The target is an orphan protein from Moritella.

Target sequence: MLEGNFIAVKSELLIRHIHEFMNHKVSYRILTDYIWEILQDWQRLNVVDNNIASPKEQVFWYLVFELQIRDEVSLLHDKELNSKLNHCILFLQGRLDMPDNCIGIRPN

Starting nanobody, numbered sequentially rather than by an antibody scheme: QLQLVESGGGLVQAGGSMRLSCAASGSISGYFMGWHRQAPGKQRELVAAIFRTVTAYDDSVKGRFTISRDNTKNTVYLQMNSLKVEDTAVYYCARYRGRGGGEIYWGQGTQVTVSS

Predicted starting complex, target first:
Amino acid sequence: MLEGNFIAVKSELLIRHIHEFMNHKVSYRILTDYIWEILQDWQRLNVVDNNIASPKEQVFWYLVFELQIRDEVSLLHDKELNSKLNHCILFLQGRLDMPDNCIGIRPN
Amino acid sequence: QLQLVESGGGLVQAGGSMRLSCAASGSISGYFMGWHRQAPGKQRELVAAIFRTVTAYDDSVKGRFTISRDNTKNTVYLQMNSLKVEDTAVYYCARYRGRGGGEIYWGQGTQVTVSS
């Protein structure tokens, strides 16, 4: 799977998991298990290239990182965090411009 | 069971630099690691986090603070430059959840005081 295709496919599925988590249809454990699958699948691609990641990839990794490091209560109830995460989601879906200060780095 | 021990805090003048260390009693390889801080009367807030080569920083510290890790020593570092009085807080190290969830492990904290 090419890097760009990986980000596109994983973004779609990640966004679905986030929405289901926020709507109490899946547990936090299911969301975090999917995040670990993303990380494992990325490692299997064995990307060694240090090219600058696209804006979509940068926001994707920011989103993955935030979901893993924030506690469940904050993810469900922190309005500022939720607004920033939703902006990241809309950008990944092509619906808004790139959010400020949402730059992640690929996990190599 | 895992223990995290922070060190390197103390008193520093504004504009100065300080490096914090977090030694883990077990492996940190394969885990998200991070630093949080808590100023008096405020909530504990994220400062920086790291997984492999991916880092994240609170906007207030970007460009001034750098998180790094040495998995062979089970240690995480926070290099703090251009310190401001607003950076005064107790700094806590964290090892975040692994696959399938679990607990976040916290250190006891180290005081950083920035004087004007």
């Amino acid at each position: 799977m090419l890097e760009g295709n990986f980000i596109a496919v994983k973004s779609e599925l990640l966004i679905r998991h986030i929405h289901e988590f926020m709507n109490h249809k899946v547990s936090y454990r299911i969301l975090t298990d999917y995040i670990w699958e993303i990380l494992q699948d990325w490692q299997r691609l064995n990307v060694v290239d240090n090219n600058i990641a696209s804006p979509k990839e940068q926001v994707f990794w920011y989103l993955v990182f935030e979901l893993q490091i924030r506690d469940e209560v904050s993810l469900l109830h922190d309005k500022e965090l939720n607004s920033k995460l939703n902006h990241c989601i809309l950008f990944l879906q092509g619906r808004l411009d790139m959010p400020d200060n949402c730059i992640g780095i690929r996990p190599n | 069971q895992l223990q995290l021990v922070e060190s390197g805090g103390g008193l520093v003048q504004a504009g100065g630099s300080m490096r914090l260390s977090c030694a883990a009693s077990g492996s940190i390889s394969g885990y998200f690691m991070g630093w949080h801080r808590q100023a008096p009367g405020k909530q504990r807030e994220l400062v920086a986090a790291i997984f492999r080569t991916v880092t994240a920083y609170d906007d207030s510290v970007k460009g001034r603070f750098t998180i790094s890790r040495d998995n062979t020593k089970n240690t995480v570092y926070l290099q703090m430059n251009s310190l401001k009085v607003e950076d005064t807080a107790v700094y806590y190290c964290a090892r975040y959840r692994g696959r399938g969830g679990g607990e976040i492990y916290w250190g006891q904290g180290t005081q950083v005081t920035v004087s004007s």

All structures and binding effects here are computed predictions that experiments would need to confirm.

## Step 1: Tyr96 and Arg97

The binder's CDR3 loop takes two mutations, tyrosine 96 to leucine and arginine 97 to glutamate. Tyr96 rests against target Ile69, while Arg97 hydrogen-bonds to target Tyr28 and Gln68. According to the prediction, the pair makes the binder worse at holding the target, so the starting design stays. No reliable binding arrangement emerges, perhaps because both mutations disturb existing contacts.

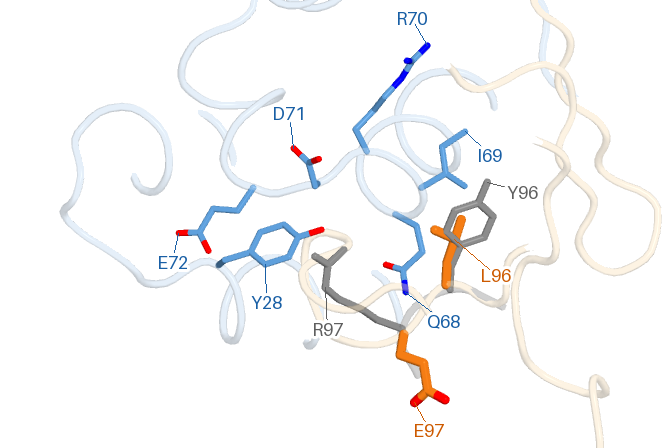
Mutations to Leu96 and Glu97 overlaid on the earlier pose near target Tyr28, Gln68 and Ile69, with old side chains gray, new ones orange and target residues blue. Dashes in these pictures mark polar contacts in a single prediction; the text counts only contacts that most of the models share.

## Step 2: Phe32 and Ile50

Phenylalanine 32 changes to valine and isoleucine 50 to methionine. Phe32, in CDR1, nestles among target Trp36, Leu39, Phe65, Gln68 and Ile69; Ile50, in CDR2, only grazes that Phe65. Carrying both, the binder is expected to attach less firmly. Its placement is uncertain, but valine is probably too small for this largely hydrophobic patch.

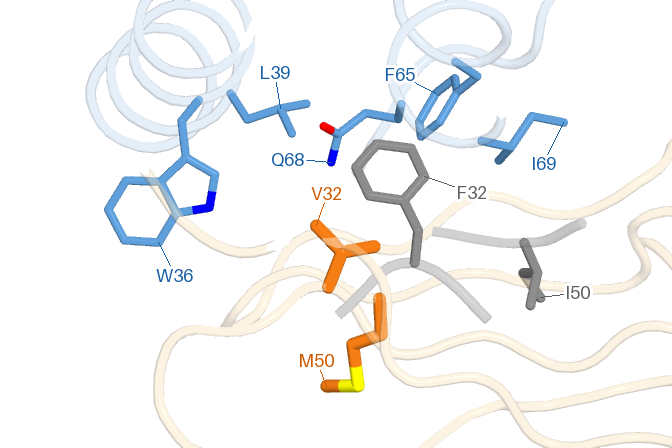
Mutations to Val32 and Met50, with target Trp36, Leu39 and Phe65.

## Step 3: Arg52 and Arg97

This step evaluates arginine 52 to asparagine and arginine 97 to tyrosine. The arginines hydrogen-bond to target Gln43 and Tyr28, respectively. Predicted binding is weaker than for the best design so far. The new contacts are unclear, though neither replacement offers arginine's long, flexible reach.

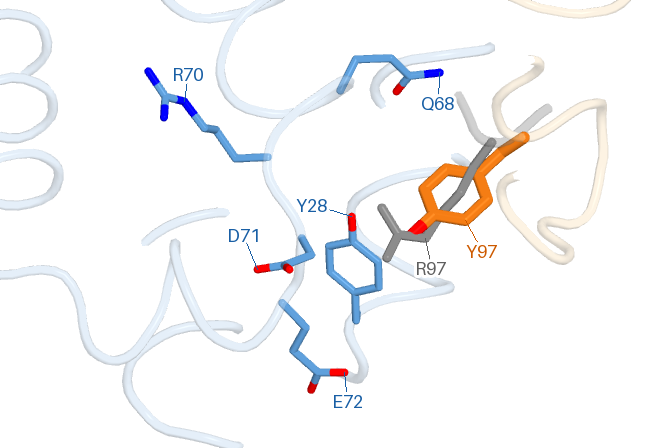
The mutation to Tyr97, with target Tyr28 and Gln68.

## Step 4: Phe51 and Gly98

Phenylalanine 51 changes to glutamate and glycine 98 to serine. Phe51 lies against target Trp36, Leu39, Phe65 and Pro107, while Gly98 skims that Trp36. In the prediction, the binder becomes worse at holding the target. It finds no dependable fit, plausibly because burying a charge among hydrophobic residues is costly.

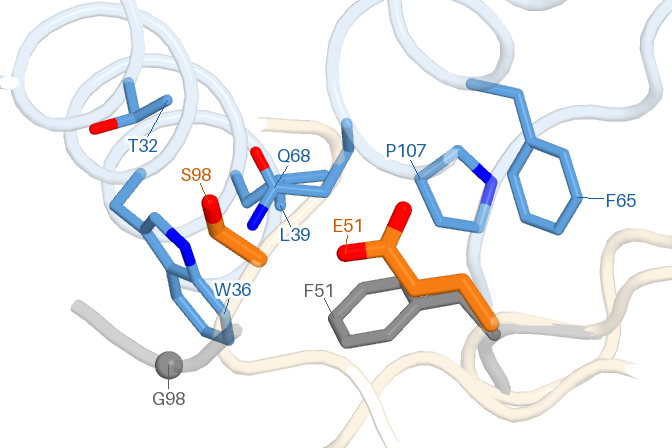
Mutations to Glu51 and Ser98 overlaid on the earlier pose, with target Trp36, Leu39 and Phe65.

## Step 5: Thr53

Mutating threonine 53 to glycine removes a CDR2 side chain that hydrogen-bonds to the backbone of target Asn108. The binder is predicted to attach about as firmly, and the starting design stays. Gly53 hardly reaches Asn108, suggesting that this bond adds little here.

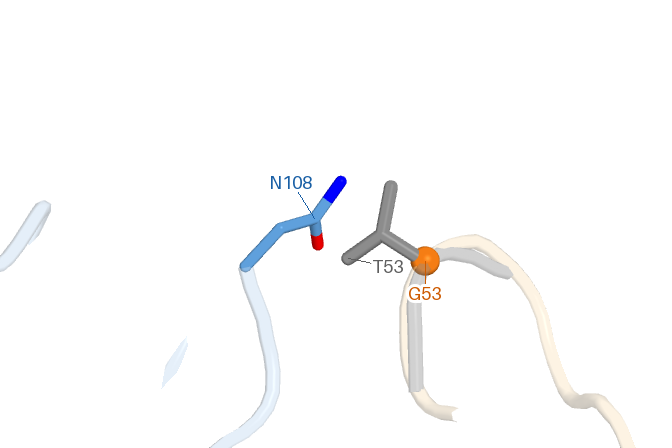
The mutation to Gly53 near target Asn108, with the old binder overlaid on the new pose.

## Step 6: Gly100

Next is glycine 100 to arginine, in CDR3, where the glycine backbone hydrogen-bonds to target Asp33. Computed binding is stronger than for the best design so far, and the mutation is kept. The backbone now bonds to target Arg29 instead. A repositioned loop may explain the gain, since no salt bridge appears.

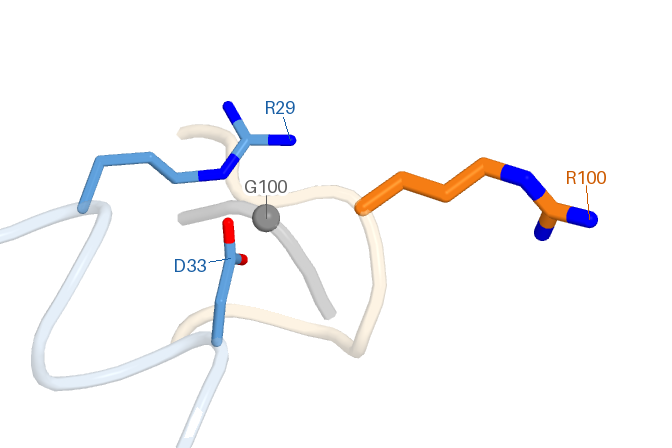
The mutation to Arg100, with target Arg29 and Asp33.

## Step 7: Phe32 and Gly101

Phenylalanine 32 changes to leucine and glycine 101 to glutamate. Phe32 contacts target Trp36, Leu39, Phe65 and Gln68; Gly101 brushes target Arg29. According to the prediction, the binder becomes far worse at holding the target. No clear complex emerges. Leucine may not replace the ring's broad surface, or glutamate may restrict the loop.

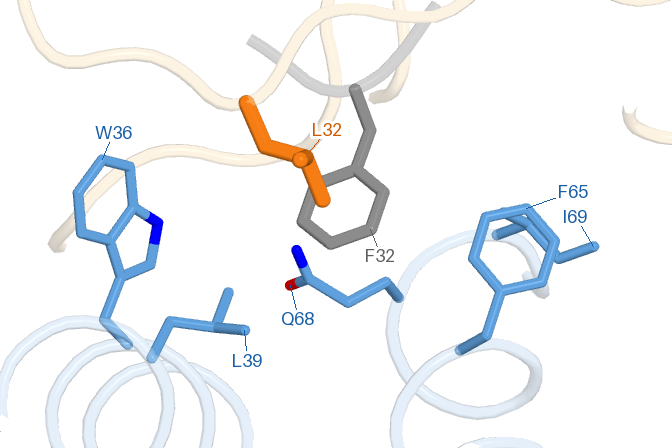
The mutation to Leu32, with target Trp36, Leu39 and Phe65.

## Step 8: Phe51 and Arg97

Phenylalanine 51 goes to lysine and arginine 97 to valine. Phe51 meets target Trp36, Leu39 and Pro107, and Arg97 bonds to target Tyr28 and Gln68. Carrying these, the binder is expected to attach far less firmly. Its position is unresolved, but lysine, like glutamate, probably suits the hydrophobic site poorly.

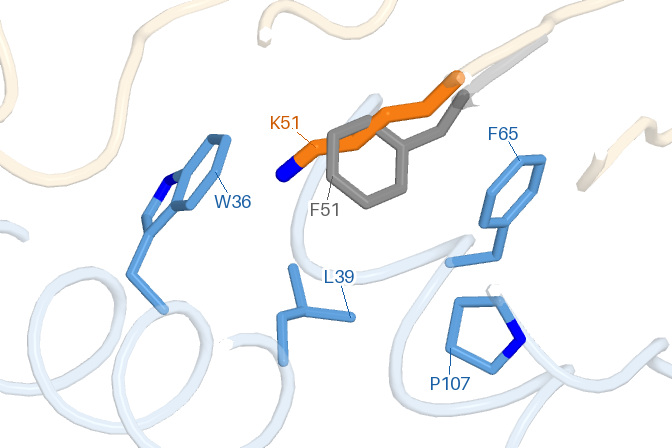
The mutation to Lys51 overlaid on the earlier pose, with target Trp36, Leu39 and Pro107.

## Step 9: Phe32, Arg52 and Arg99

This step tests phenylalanine 32 to leucine, arginine 52 to tryptophan and arginine 99 to phenylalanine. Phe32 occupies the hydrophobic patch, while the arginines bond to target Gln43 and Gln40, respectively. Modelled binding is far weaker than for the best design so far. Without a trustworthy structure, lost packing and lost hydrogen bonds both remain possible causes.

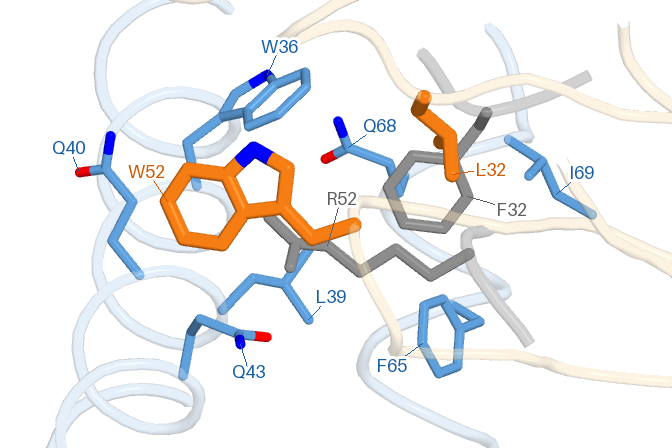
Mutations to Leu32 and Trp52, with target Trp36, Gln43 and Phe65.

## Step 10: Tyr96 and Arg100

Tyrosine 96 changes to asparagine and arginine 100 to aspartate. Tyr96 leans on target Ile69, and the Arg100 backbone bonds to target Arg29. According to the prediction, the binder becomes better at holding the target, so both carry forward.

Asn96 hydrogen-bonds to the backbone of target Gln68, although binder Arg97 loses its own bond there and its packing against target Tyr28. Asp100 keeps the backbone bond, and its charge may suit the positive Arg29. Either mutation could be responsible.

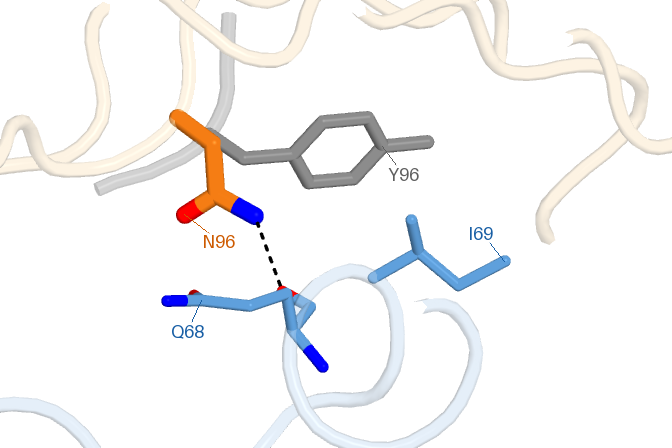
The mutation to Asn96, with target Gln68 and Ile69.

## Step 11: Thr55, Asn96 and Gly98

Threonine 55 changes to tyrosine, asparagine 96 to glutamate and glycine 98 to alanine. Asn96 bonds to target Gln68, while Thr55 and Gly98 merely skim target Phe65 and Trp36, respectively. With all three, the binder is predicted to attach far less firmly. Its contacts cannot be assigned, but glutamate's inability to donate a hydrogen bond may contribute.

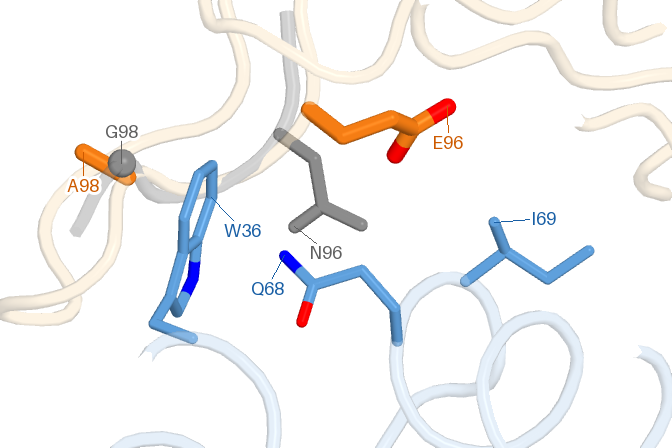
Mutations to Glu96 and Ala98, with target Trp36, Gln68 and Ile69.

## Step 12: Arg52, Asn96 and Asp100

Here arginine 52 goes to glutamine, asparagine 96 to phenylalanine and aspartate 100 to glycine. Arg52 bonds to target Gln43 and Pro107, Asn96 to target Gln68, and Asp100 to target Arg29. Predicted binding is far stronger than for the best design so far, and all three are kept.

Gln52 fits against target Gln43, Pro107 and Asn108, bonding to the Asn108 backbone. Phe96 has no lasting contact, and Gly100 only faint ones. The binder shifts: its Gly30 and Thr53 gain bonds to target Gln40 and Asn108, and its Tyr31 meets target Trp36. Meanwhile its Phe32 leaves Trp36, and its Ala49 eases off target Phe65 and Ile69. The gain may reflect this overall reseating.

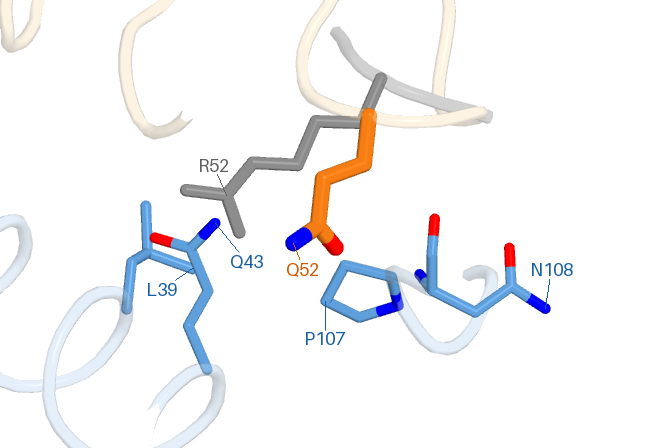
The mutation to Gln52, with target Gln43, Pro107 and Asn108.

## Step 13: Arg97, Gly100 and Gly101

Arginine 97 changes to glycine, glycine 100 to alanine and glycine 101 to lysine. Arg97 now lies against target Trp36 and bonds through its backbone to target Gln68; both glycines hover near target Arg29. The prediction leaves the binder far worse at holding the target. No convincing arrangement appears, possibly reflecting lost arginine packing or a less pliable loop.

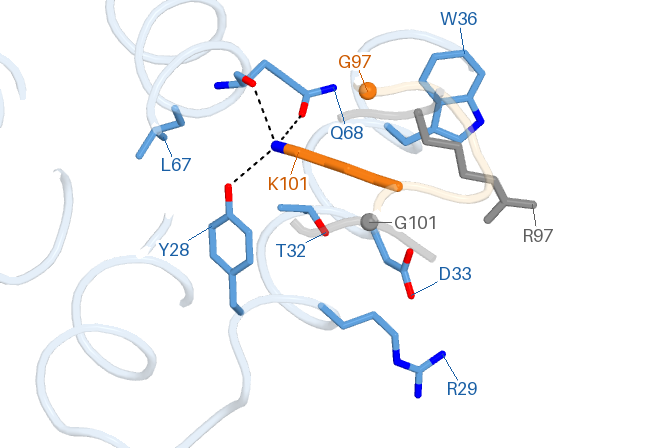
Mutations to Gly97 and Lys101, with target Arg29, Trp36 and Gln68.

## Step 14: Phe32, Gln52 and Thr53

Phenylalanine 32 goes to methionine, glutamine 52 to arginine and threonine 53 to glycine. Phe32 touches target Leu39, Phe65, Gln68 and Ile69; the other two bond to target Asn108. Carrying these, the binder is expected to attach less firmly. Met32 retains only Phe65 and Gln68, and both Asn108 bonds disappear. These losses probably outweigh Arg52's renewed bonds to target Gln43 and Pro107.

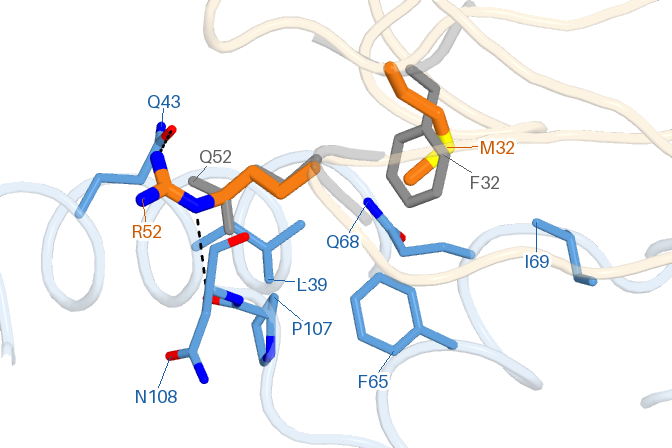
Mutations to Met32 and Arg52, with target Gln43, Phe65 and Asn108.

## Step 15: Gln52 and Arg97

This step evaluates glutamine 52 to arginine and arginine 97 to valine. Gln52 bonds to target Asn108, and Arg97 engages target Trp36 and Gln68. Computed binding is far weaker than for the best design so far. Arg52 bonds as in the previous step, but Val97 scarcely reaches the target. The binder shifts, and its Gly30 and Tyr31 lose their contacts, which likely undoes the earlier reseating.

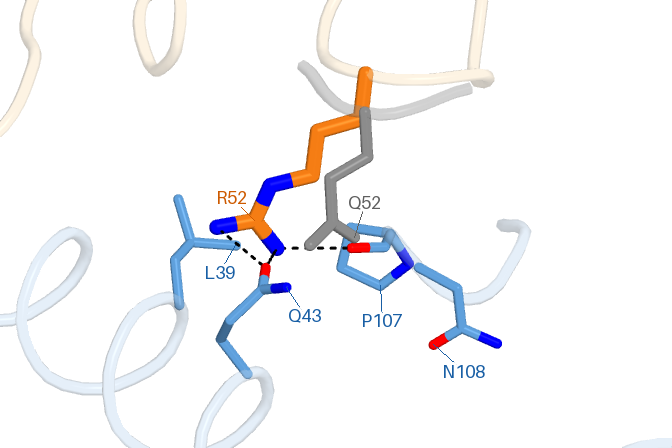
The mutation to Arg52, with target Gln43, Pro107 and Asn108.

## Step 16: Tyr31, Ala49 and Val54

Tyrosine 31 and alanine 49 each change to methionine, and valine 54 to tryptophan. Tyr31 meets target Trp36, Ala49 grazes target Ile69, and Val54 sits among target Phe65, Ile105 and Pro107. According to the prediction, the binder becomes far worse at holding the target.

Met31 makes no stable contact, Met49 reaches target Phe65, and Trp54 meets target Leu39, Pro107 and Asn108. The added bulk seems to displace the binder, pulling its Phe32 and Phe51 off target Phe65.

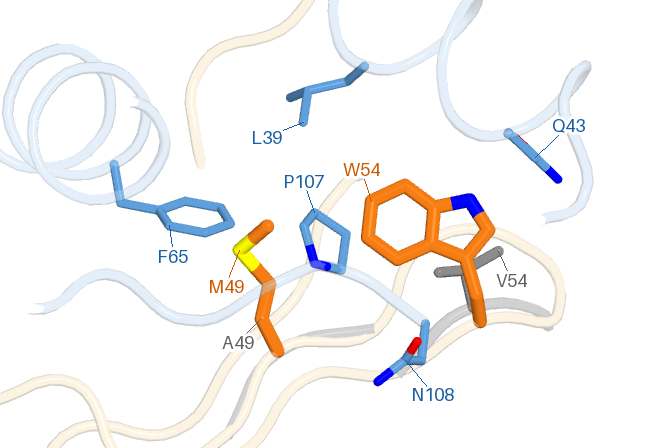
Mutations to Met49 and Trp54 near target Phe65 and Pro107, with the old binder overlaid on the new pose.

## What the predictions favor

The best design comes from step 12 and is predicted to bind far more strongly than the start. Its net mutations are arginine 52 to glutamine and tyrosine 96 to phenylalanine.

Final sequence: QLQLVESGGGLVQAGGSMRLSCAASGSISGYFMGWHRQAPGKQRELVAAIFQTVTAYDDSVKGRFTISRDNTKNTVYLQMNSLKVEDTAVYYCARFRGRGGGEIYWGQGTQVTVSS

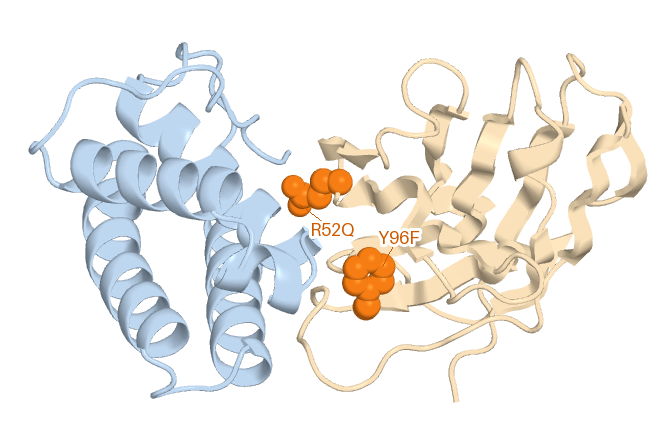
The final complex, with the target pale blue, the binder pale orange and the mutated Gln52 and Phe96 side chains as orange spheres.

The predictions favor covering the target's hydrophobic surface around Leu39, Phe65, Ile69 and Pro107 with aromatic binder residues Phe32 and Phe51 and a compact Val54. Around this core, they favor binder Tyr31 and Arg97 against target Trp36, and a neutral, polar Gln52 beside target Asn108. Binder Arg99 adds hydrogen bonds to the backbone of target Gln68 and Ile69, while binder positions 96 and 100 accept several kinds of side chain.

In the binder, the predictions argue against charge at 51, losing the ring at 32, replacing Arg97, and adding bulk at 49 and 54. Each warning comes from combined mutations, so the individual costs remain uncertain.